# Side-chain replacements in a minibinder for ribosomal protein uL24

The binder covered a surface of strands and loops on bacterial uL24, a protein of the large ribosomal subunit. Lysines and arginines lined much of this surface, interspersed with other polar residues and a few hydrophobic side chains.

Target sequence: MMSARIKKGDMVEIVAGNDKGARGEVIRVARKNGKIRVAVQGANIRKKHQKQQQVAGARQNLAPGIIQFEGLMDISNVMLIDPKEDKPTRVGSRRNEKGKLESRVARRSGEALGK

The starting design was a helical minibinder of 94 residues: SEEFSKLSRIDQIKLALAVDLFQLMEENNDFDPELERRIDGIMDELIKQNGLEKVQIVIRNMDLDPTDEEEKEAAKDLGEEEWERLYKIWEKSN

The predicted pose of the binder on its target:
Amino acid sequence: MMSARIKKGDMVEIVAGNDKGARGEVIRVARKNGKIRVAVQGANIRKKHQKQQQVAGARQNLAPGIIQFEGLMDISNVMLIDPKEDKPTRVGSRRNEKGKLESRVARRSGEALGK
Amino acid sequence: SEEFSKLSRIDQIKLALAVDLFQLMEENNDFDPELERRIDGIMDELIKQNGLEKVQIVIRNMDLDPTDEEEKEAAKDLGEEEWERLYKIWEKSN
């Protein structure tokens, strides 16, 4: 598994699903059992109704007892935006002479993304 | 980082587990009434302690990367059986 491809803070474009074409910052990366899912700011918004209304918090601008959040999506649904080309790109690795990761790179432009 | 000092790291992990489990049950149309009750309980307690608005902000701004051990500790309120159910649902998610 190439765990260094997409990380929190990366700008991505959604390439599959109902939010296809949307762009946003990765705000969560969840890793479990070899599977990676991500949450993208402003995308895949989910609403949870709280069945047991509690006292004070129910007076929000939103309907009382509704929690909204960016749901996780499979990492295959997103691609990193190449900062130089401003287009979706795959992510590669640049390694030093000792074989240690020096930087992630946008494969489209070769632009370094940092580690 | 200090912006979320009112919710502990363990409470943020509990919140993440709760919303992630809810999403997984919704996506798989696999609602377990007992698991849903426990999720609701965790969220109700956090809302009671912190207010709905604060919980909403934390959910969308969590800076988490929990270890397996941290998740297990947070999941104790869900129970070991429900923890294993989370794993099975997560593994089947495509």

All structures and effects described here came from a prediction model, and none was measured. Each mutant carried two replacements in the binder and was compared with the best design so far, initially the starting design. Residues belong to the binder unless assigned to the target.

Mutant 1 changed aspartate 40 to valine and leucine 64 to histidine. Asp40, in helix 2, had formed a salt bridge with target Lys48, while Leu64, in a loop, had no steady contact. The pair was expected to reduce affinity greatly. Val40 made only a backbone hydrogen bond to target Gln50, and His64 grazed target Arg28 and Val29. Losing the charge pair probably hurt, even though Glu36 picked up the lysine.

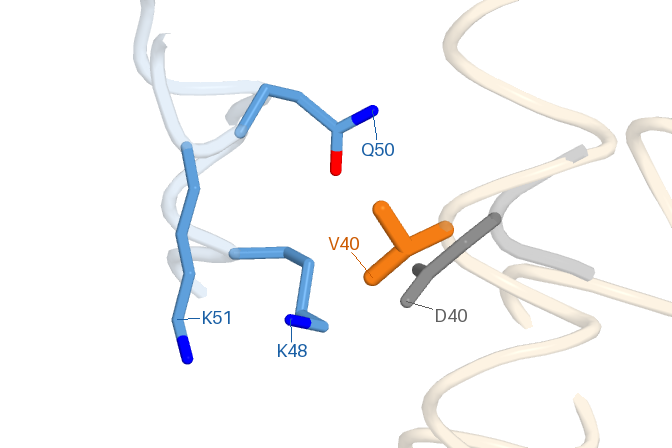
Aspartate 40 to valine near target Lys48, Gln50 and Lys51, with the old side chain gray, the new one orange and target residues blue. Throughout, dashed lines are the polar contacts of just the one model drawn; the text follows the consensus of the predictions, so the two can differ.

Mutant 2 combined phenylalanine 22 to asparagine with asparagine 94 to aspartate. Phe22, in helix 1, had rested against target Lys48 and Phe69, and the terminal Asn94 had only brushed target Asp74. This was a poorer predicted binder. Asn22 still met the lysine but lost the phenylalanine, while Asp94 hardly engaged the target. A small amide was probably a weak substitute for an aromatic ring.

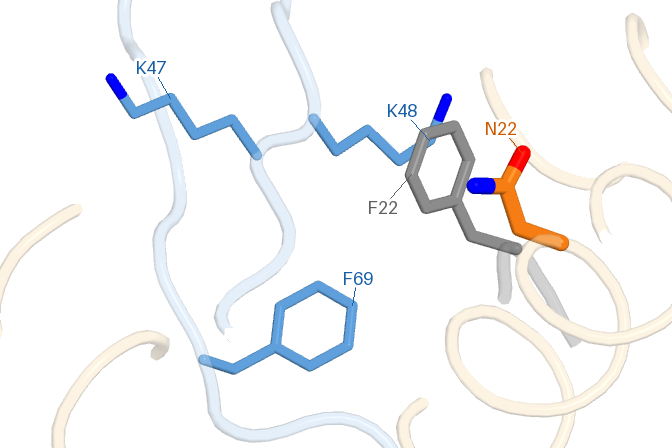
Phenylalanine 22 to asparagine beside target Lys47, Lys48 and Phe69.

Mutant 3 shortened two acids, glutamate 27 to aspartate and glutamate 36 to aspartate. From helix 1, Glu27 had paired with target Arg37 and Arg46; Glu36 had no regular partner. Predicted affinity stayed about the same. Asp27 kept only the bridge to target Arg46, suggesting that one of the two was enough, and Asp36 remained free.

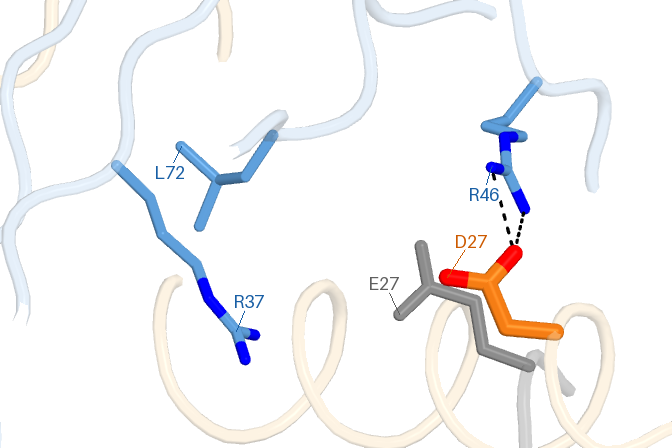
Glutamate 27 to aspartate with target Arg37, Arg46 and Leu72.

Mutant 4 took aspartate 20 to glutamine and glutamate 71 to glutamine. Asp20, in helix 1, had bridged to target Arg28, and Glu71, in helix 4, to target Lys32. The calculation strongly disfavored it. Gln20 lay against target Leu72, and Gln71 had no lasting contact. Amides can hydrogen bond but cannot balance a positive charge, so the two lost salt bridges were the likely cause, in unknown shares.

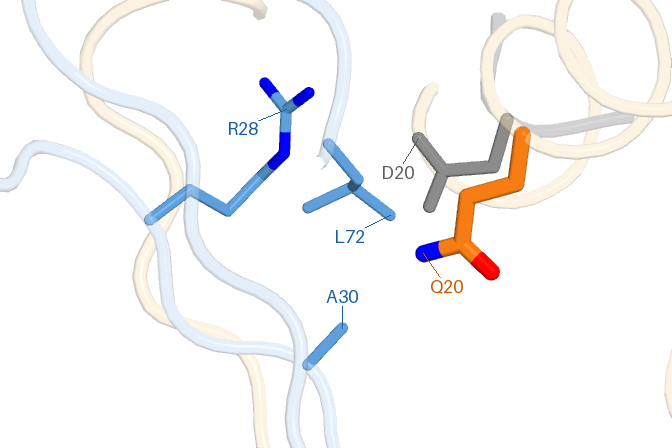
Aspartate 20 to glutamine near target Arg28, Ala30 and Leu72.

Mutant 5 changed glutamate 27 to arginine and glutamate 36 to serine, replacing the partner of target Arg37 and Arg46 along with an unengaged acid. These replacements were expected to hurt. Arg27 sat close to target Arg37, while Ser36 found no partner. Repulsion in place of attraction would explain why this fared worse than aspartate at position 27.

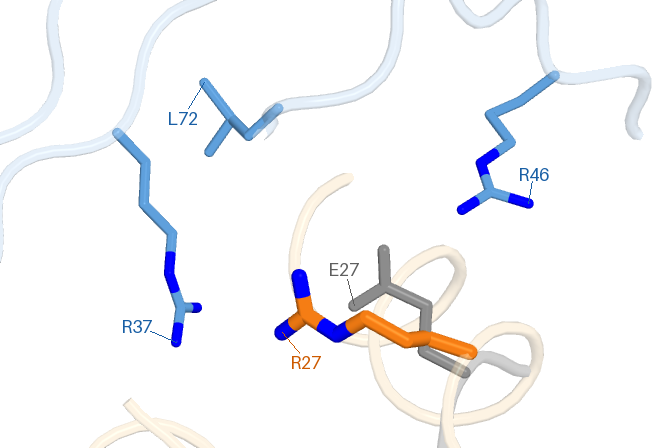
Glutamate 27 to arginine among target Arg37, Arg46 and Leu72.

Mutant 6 paired glutamate 53 to glutamine with asparagine 94 to serine. Glu53, in helix 3, had no steady contact, and Asn94 had just reached target Asp74. The calculation showed no clear preference. Gln53 stayed clear of the target and Ser94 skimmed target Lys35, so there was apparently little to gain or lose.

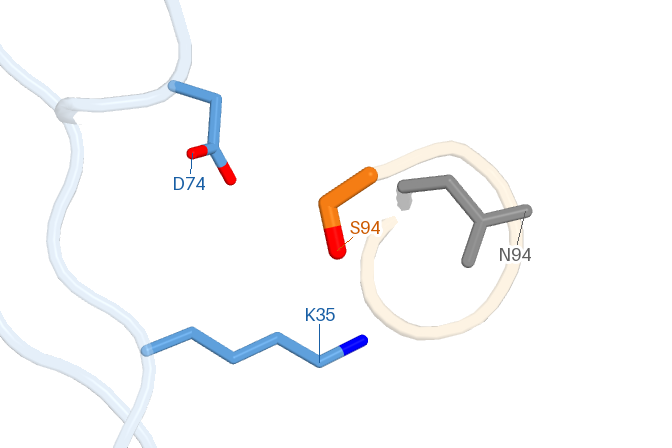
Asparagine 94 to serine near target Lys35 and Asp74.

Mutant 7 introduced phenylalanine 22 to proline and arginine 60 to glutamate. Phe22 had contacted target Lys48 and Phe69, and Arg60, in helix 3, had paired with target Glu70. It was a far poorer predicted binder, and the model could not place it reliably. Proline may have disrupted helix 1, and Glu60 may have repelled the target glutamate, but neither idea could be checked against contacts.

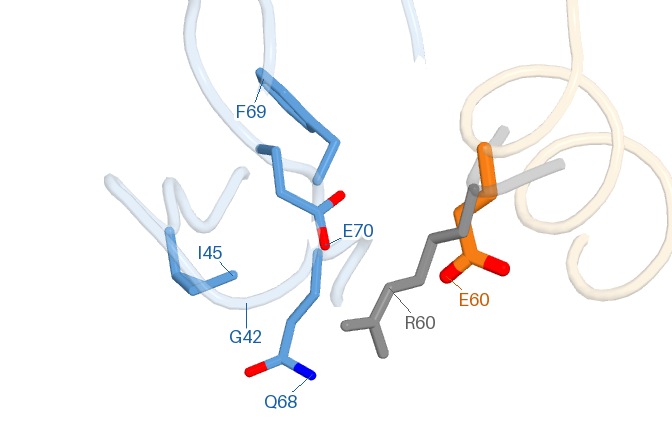
Arginine 60 to glutamate with target Gln68, Phe69 and Glu70.

Mutant 8 changed glutamine 23 to isoleucine and aspartate 44 to glutamate. Gln23, in helix 1, had nestled against target Arg46, Gly71 and Leu72, hydrogen bonding to that leucine's backbone. Asp44, in helix 2, had hydrogen bonded to target Gln50. A large drop in affinity was expected. No trustworthy bound arrangement emerged, leaving the cause unresolved.

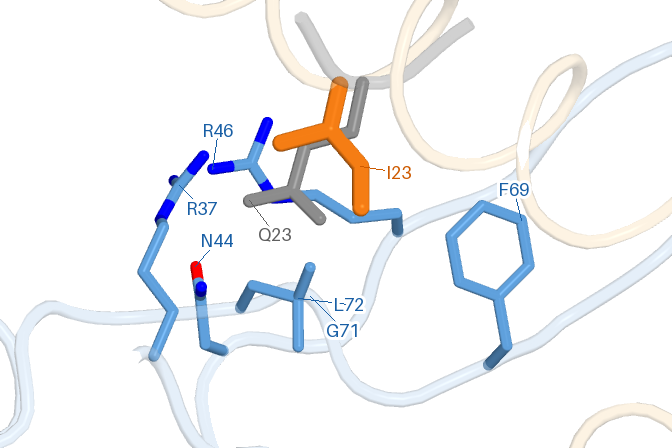
Glutamine 23 to isoleucine beside target Arg46, Phe69, Gly71 and Leu72.

Mutant 9 carried aspartate 40 to glutamate and tryptophan 90 to glutamine. Asp40 had paired with target Lys48, and Trp90, in helix 5, had lain against target Lys32 and Arg37. The calculation disfavored this combination. Glu40 preserved the salt bridge, but Gln90 scarcely reached target Lys32, and Ile47 and Leu52 lost their packing on the target. Either the missing ring or a shift caused by the longer acid could have been responsible.

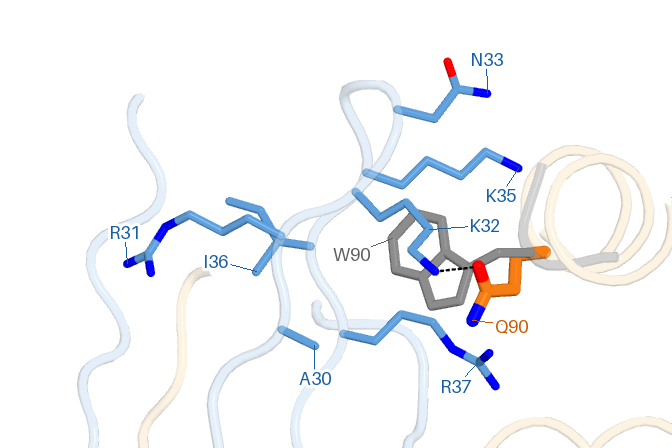
Tryptophan 90 to glutamine near target Lys32, Lys35 and Arg37.

Mutant 10 made two replacements in helix 1, valine 19 to isoleucine and glutamine 23 to valine. Val19 had touched target Phe69, and Gln23 had contacted target Arg46, Gly71 and Leu72. Little change in affinity was expected. Ile19 kept its contact, and Val23 settled against target Arg46 and Phe69. New packing may have offset the lost hydrogen bond, whose absence alone therefore seemed insufficient to explain mutant 8.

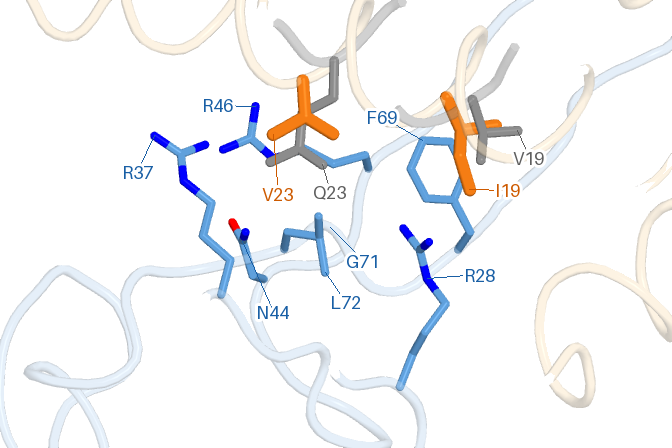
Glutamine 23 to valine and valine 19 to isoleucine with target Arg46, Phe69 and Leu72.

Mutant 11 combined aspartate 44 to asparagine with methionine 62 to leucine. Asp44 had hydrogen bonded to target Gln50, and Met62, in a loop, had leaned on target Arg28. The pair was expected to enhance affinity, and this became the best design so far. Asn44 hydrogen bonded to the backbone of target Lys51, while Leu62 stayed against the arginine. The amide's ability to donate a hydrogen bond or a better fit of leucine may have helped; the two were not separated.

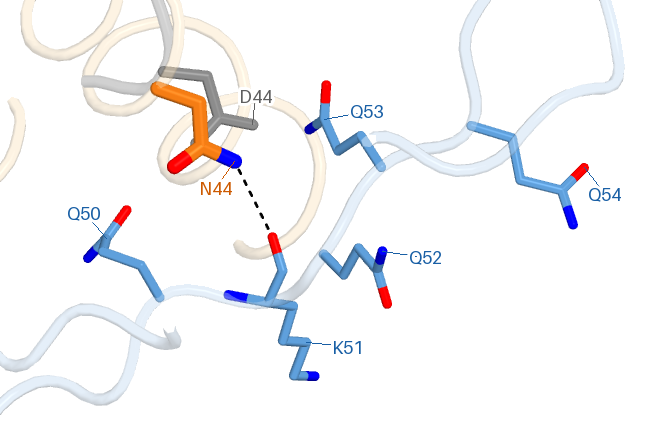
Aspartate 44 to asparagine beside target Gln50, Lys51 and Gln53.

Mutant 12 added valine 19 to isoleucine and glutamate 27 to aspartate. Val19 had met target Phe69, and Glu27 had bridged target Arg37 and Arg46. This was a better predicted binder and became the best design so far, carrying all four replacements forward. Ile19 remained on the phenylalanine, Asp27 paired with target Arg46 alone, and Asn94 gained contact with target Arg37. Both replacements had appeared in neutral mutants, so the benefit may have depended on their combination or background.

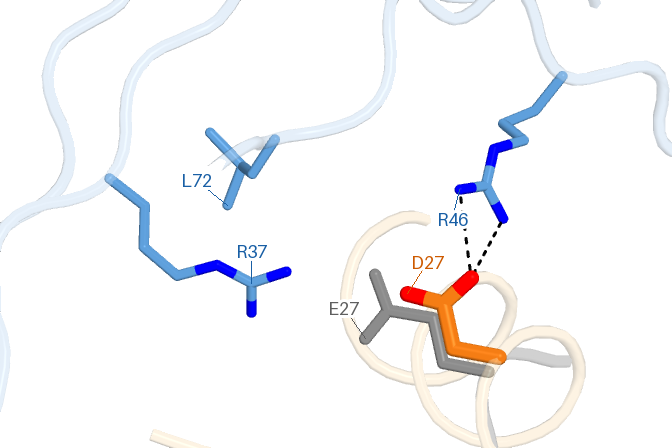
Glutamate 27 to aspartate near target Arg37, Arg46 and Leu72.

Mutant 13 changed aspartate 20 to alanine and leucine 64 to aspartate. Asp20 had paired with target Arg28, whereas Leu64 had only grazed target Val29. The result was expected to reduce affinity. Ala20 barely reached target Leu72, and Asp64 took over the salt bridge to the arginine. An acid supplied from the loop apparently did not make up for the one in helix 1.

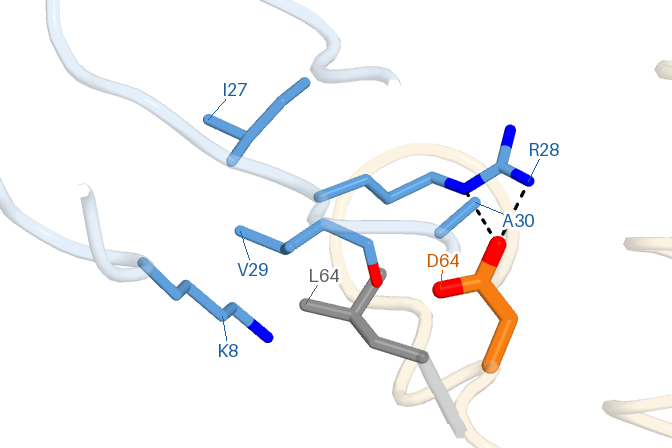
Leucine 64 to aspartate with target Lys8, Arg28 and Val29.

Mutant 14 brought together methionine 43 to leucine and glutamate 91 to asparagine. Met43, in helix 2, had fitted against target Lys48, Gln50 and Ile67; Glu91, in helix 5, had by now only faint contact with target Asn33 and Lys35. Predicted binding was essentially unchanged. Leu43 kept all three partners and Asn91 remained peripheral, suggesting that either nonpolar side chain could serve at position 43.

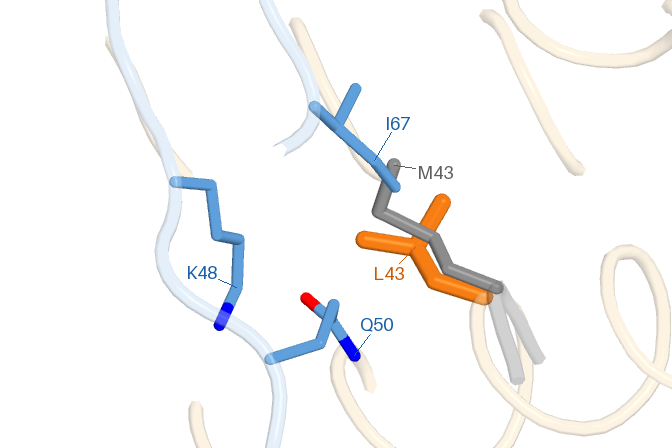
Methionine 43 to leucine against target Lys48, Gln50 and Ile67.

Mutant 15 altered two loops, with lysine 6 to glycine and leucine 64 to isoleucine. Lys6 had no steady contact, and Leu64 had brushed target Val29. The calculation neither favored nor disfavored it. Neither new residue engaged the target consistently, as might be expected away from the main interface.

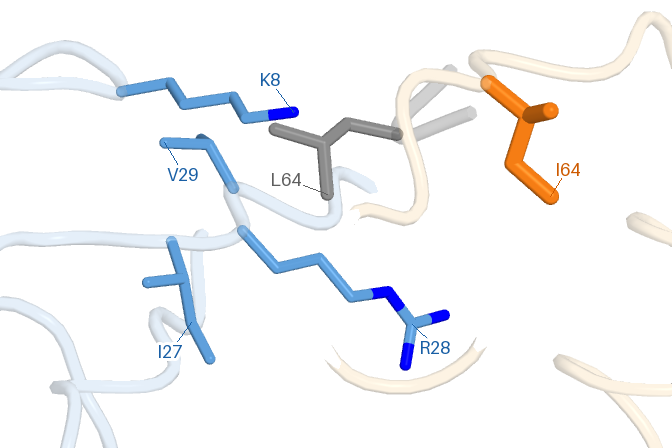
Leucine 64 to isoleucine near target Lys8, Arg28 and Val29.

Mutant 16 changed glutamine 23 to tryptophan and lysine 48 to glutamate. Gln23 had touched target Arg46 and Gly71 and hydrogen bonded to the backbone of target Leu72. The binder's Lys48, in helix 2, had no partner. These replacements were expected to hurt badly. Trp23 spread across target Arg37, Arg46, Phe69, Gly71 and Leu72 without that hydrogen bond, Asn94 lost its packing, and Glu48 stayed unengaged. The ring may have crowded the site despite touching more residues.

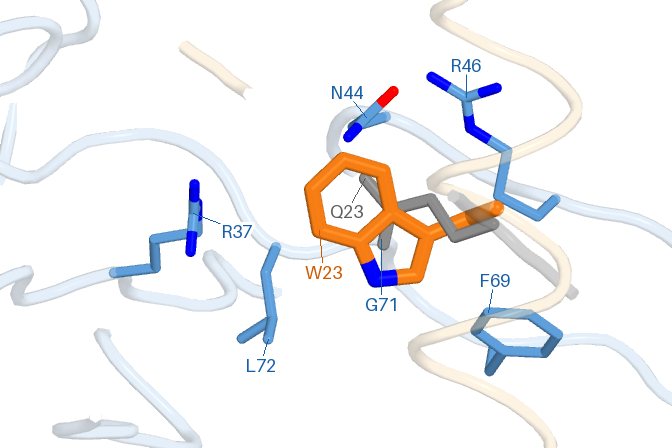
Glutamine 23 to tryptophan among target Arg37, Arg46, Phe69, Gly71 and Leu72.

Mutant 17 paired asparagine 44 to leucine with valine 55 to isoleucine. Asn44 had hydrogen bonded to target Gln50 and the backbone of target Lys51, and Val55, in helix 3, had lightly touched target Ile67. It was a comparable predicted binder. Leu44 rested on the target's Gln53 and Leu62, while Ile55 remained marginal. Packing seemed able to stand in for the hydrogen bonds.

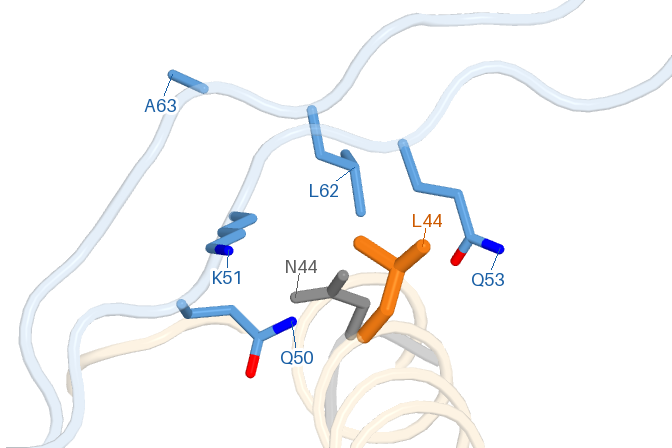
Asparagine 44 to leucine beside the target's Gln50, Lys51, Gln53 and Leu62.

Mutant 18 combined asparagine 44 to serine with tryptophan 90 to tyrosine. Asn44 had bonded to target Gln50 and Lys51, and Trp90 had covered target Lys32 and Arg37. No appreciable change in affinity was expected. Ser44 kept the bond to the glutamine, while Tyr90 made no steady contact. The tryptophan's packing thus appeared dispensable, which weakened it as an explanation for mutant 9.

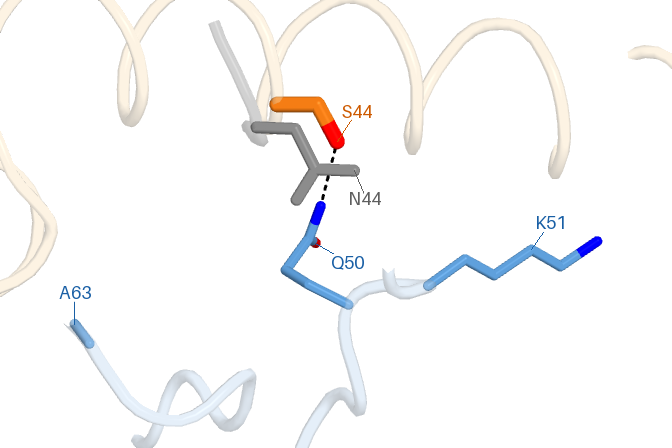
Asparagine 44 to serine with target Gln50, Lys51 and Ala63.

Mutant 19 changed leucine 52 to serine and leucine 62 to glutamate. Leu52, in helix 3, had packed against target Ile67, and Leu62 against target Arg28. The calculation disfavored this mutant. The binder shifted, leaving Ser52 just touching target Pro64 and Glu62 just touching target Lys8, while Val55 formed backbone hydrogen bonds with target Ile66 and Gln68. The leucines had probably helped seat the binder, though their individual roles were unresolved.

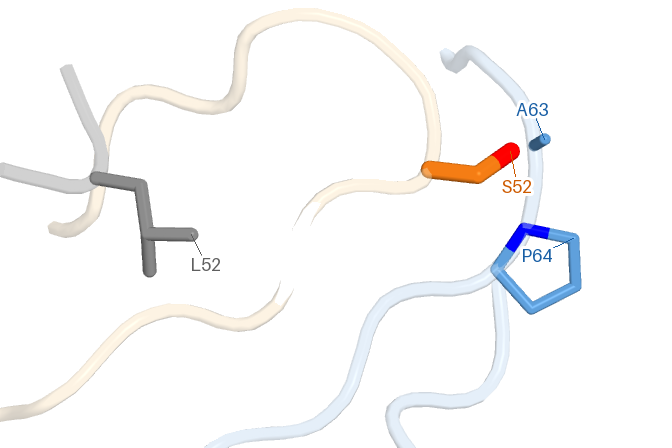
Leucine 52 to serine near target Ala63 and Pro64, with the old binder laid onto the new pose.

The best design overall was mutant 12, a better predicted binder than the start, with a confidently modelled interface. It carried valine 19 to isoleucine, glutamate 27 to aspartate, aspartate 44 to asparagine and methionine 62 to leucine.

Final sequence: SEEFSKLSRIDQIKLALAIDLFQLMEDNNDFDPELERRIDGIMNELIKQNGLEKVQIVIRNLDLDPTDEEEKEAAKDLGEEEWERLYKIWEKSN

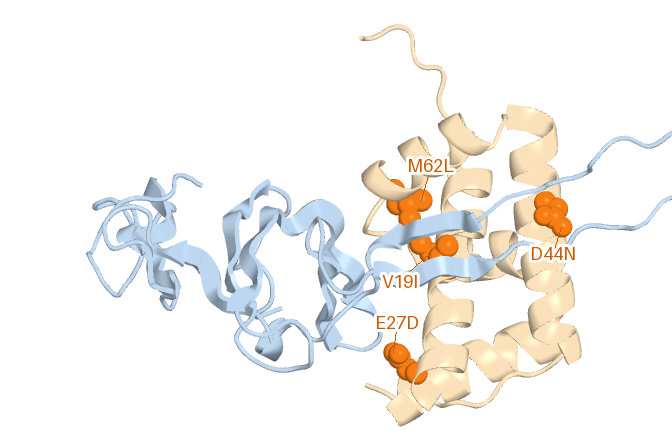
The final complex, with the target pale blue, the binder pale orange and side chains that differ from the start as orange spheres.

Although paired replacements left individual contributions uncertain, the predictions favored well-placed acids facing this target's basic side chains. Binder Asp20 met target Arg28, Glu26 and Asp27 met target Arg46, Asp40 met target Lys48, and Glu71 met target Lys32. They also favored keeping nonpolar residues between these charges: Ile19, Phe22 and Ile59 around target Phe69, Met43, Ile47 and Leu52 around target Ile67, and Leu62 against target Arg28. Position 23 suited glutamine or a small valine. Position 44 held asparagine in the best design but tolerated serine or leucine.

The predictions argued against neutralizing the acids at 20, 40 or 71, and against placing like charges together, as with arginine at 27 or glutamate at 60. Also best avoided were asparagine or proline at 22, isoleucine or tryptophan at 23, and polar replacements for the leucines at 52 and 62.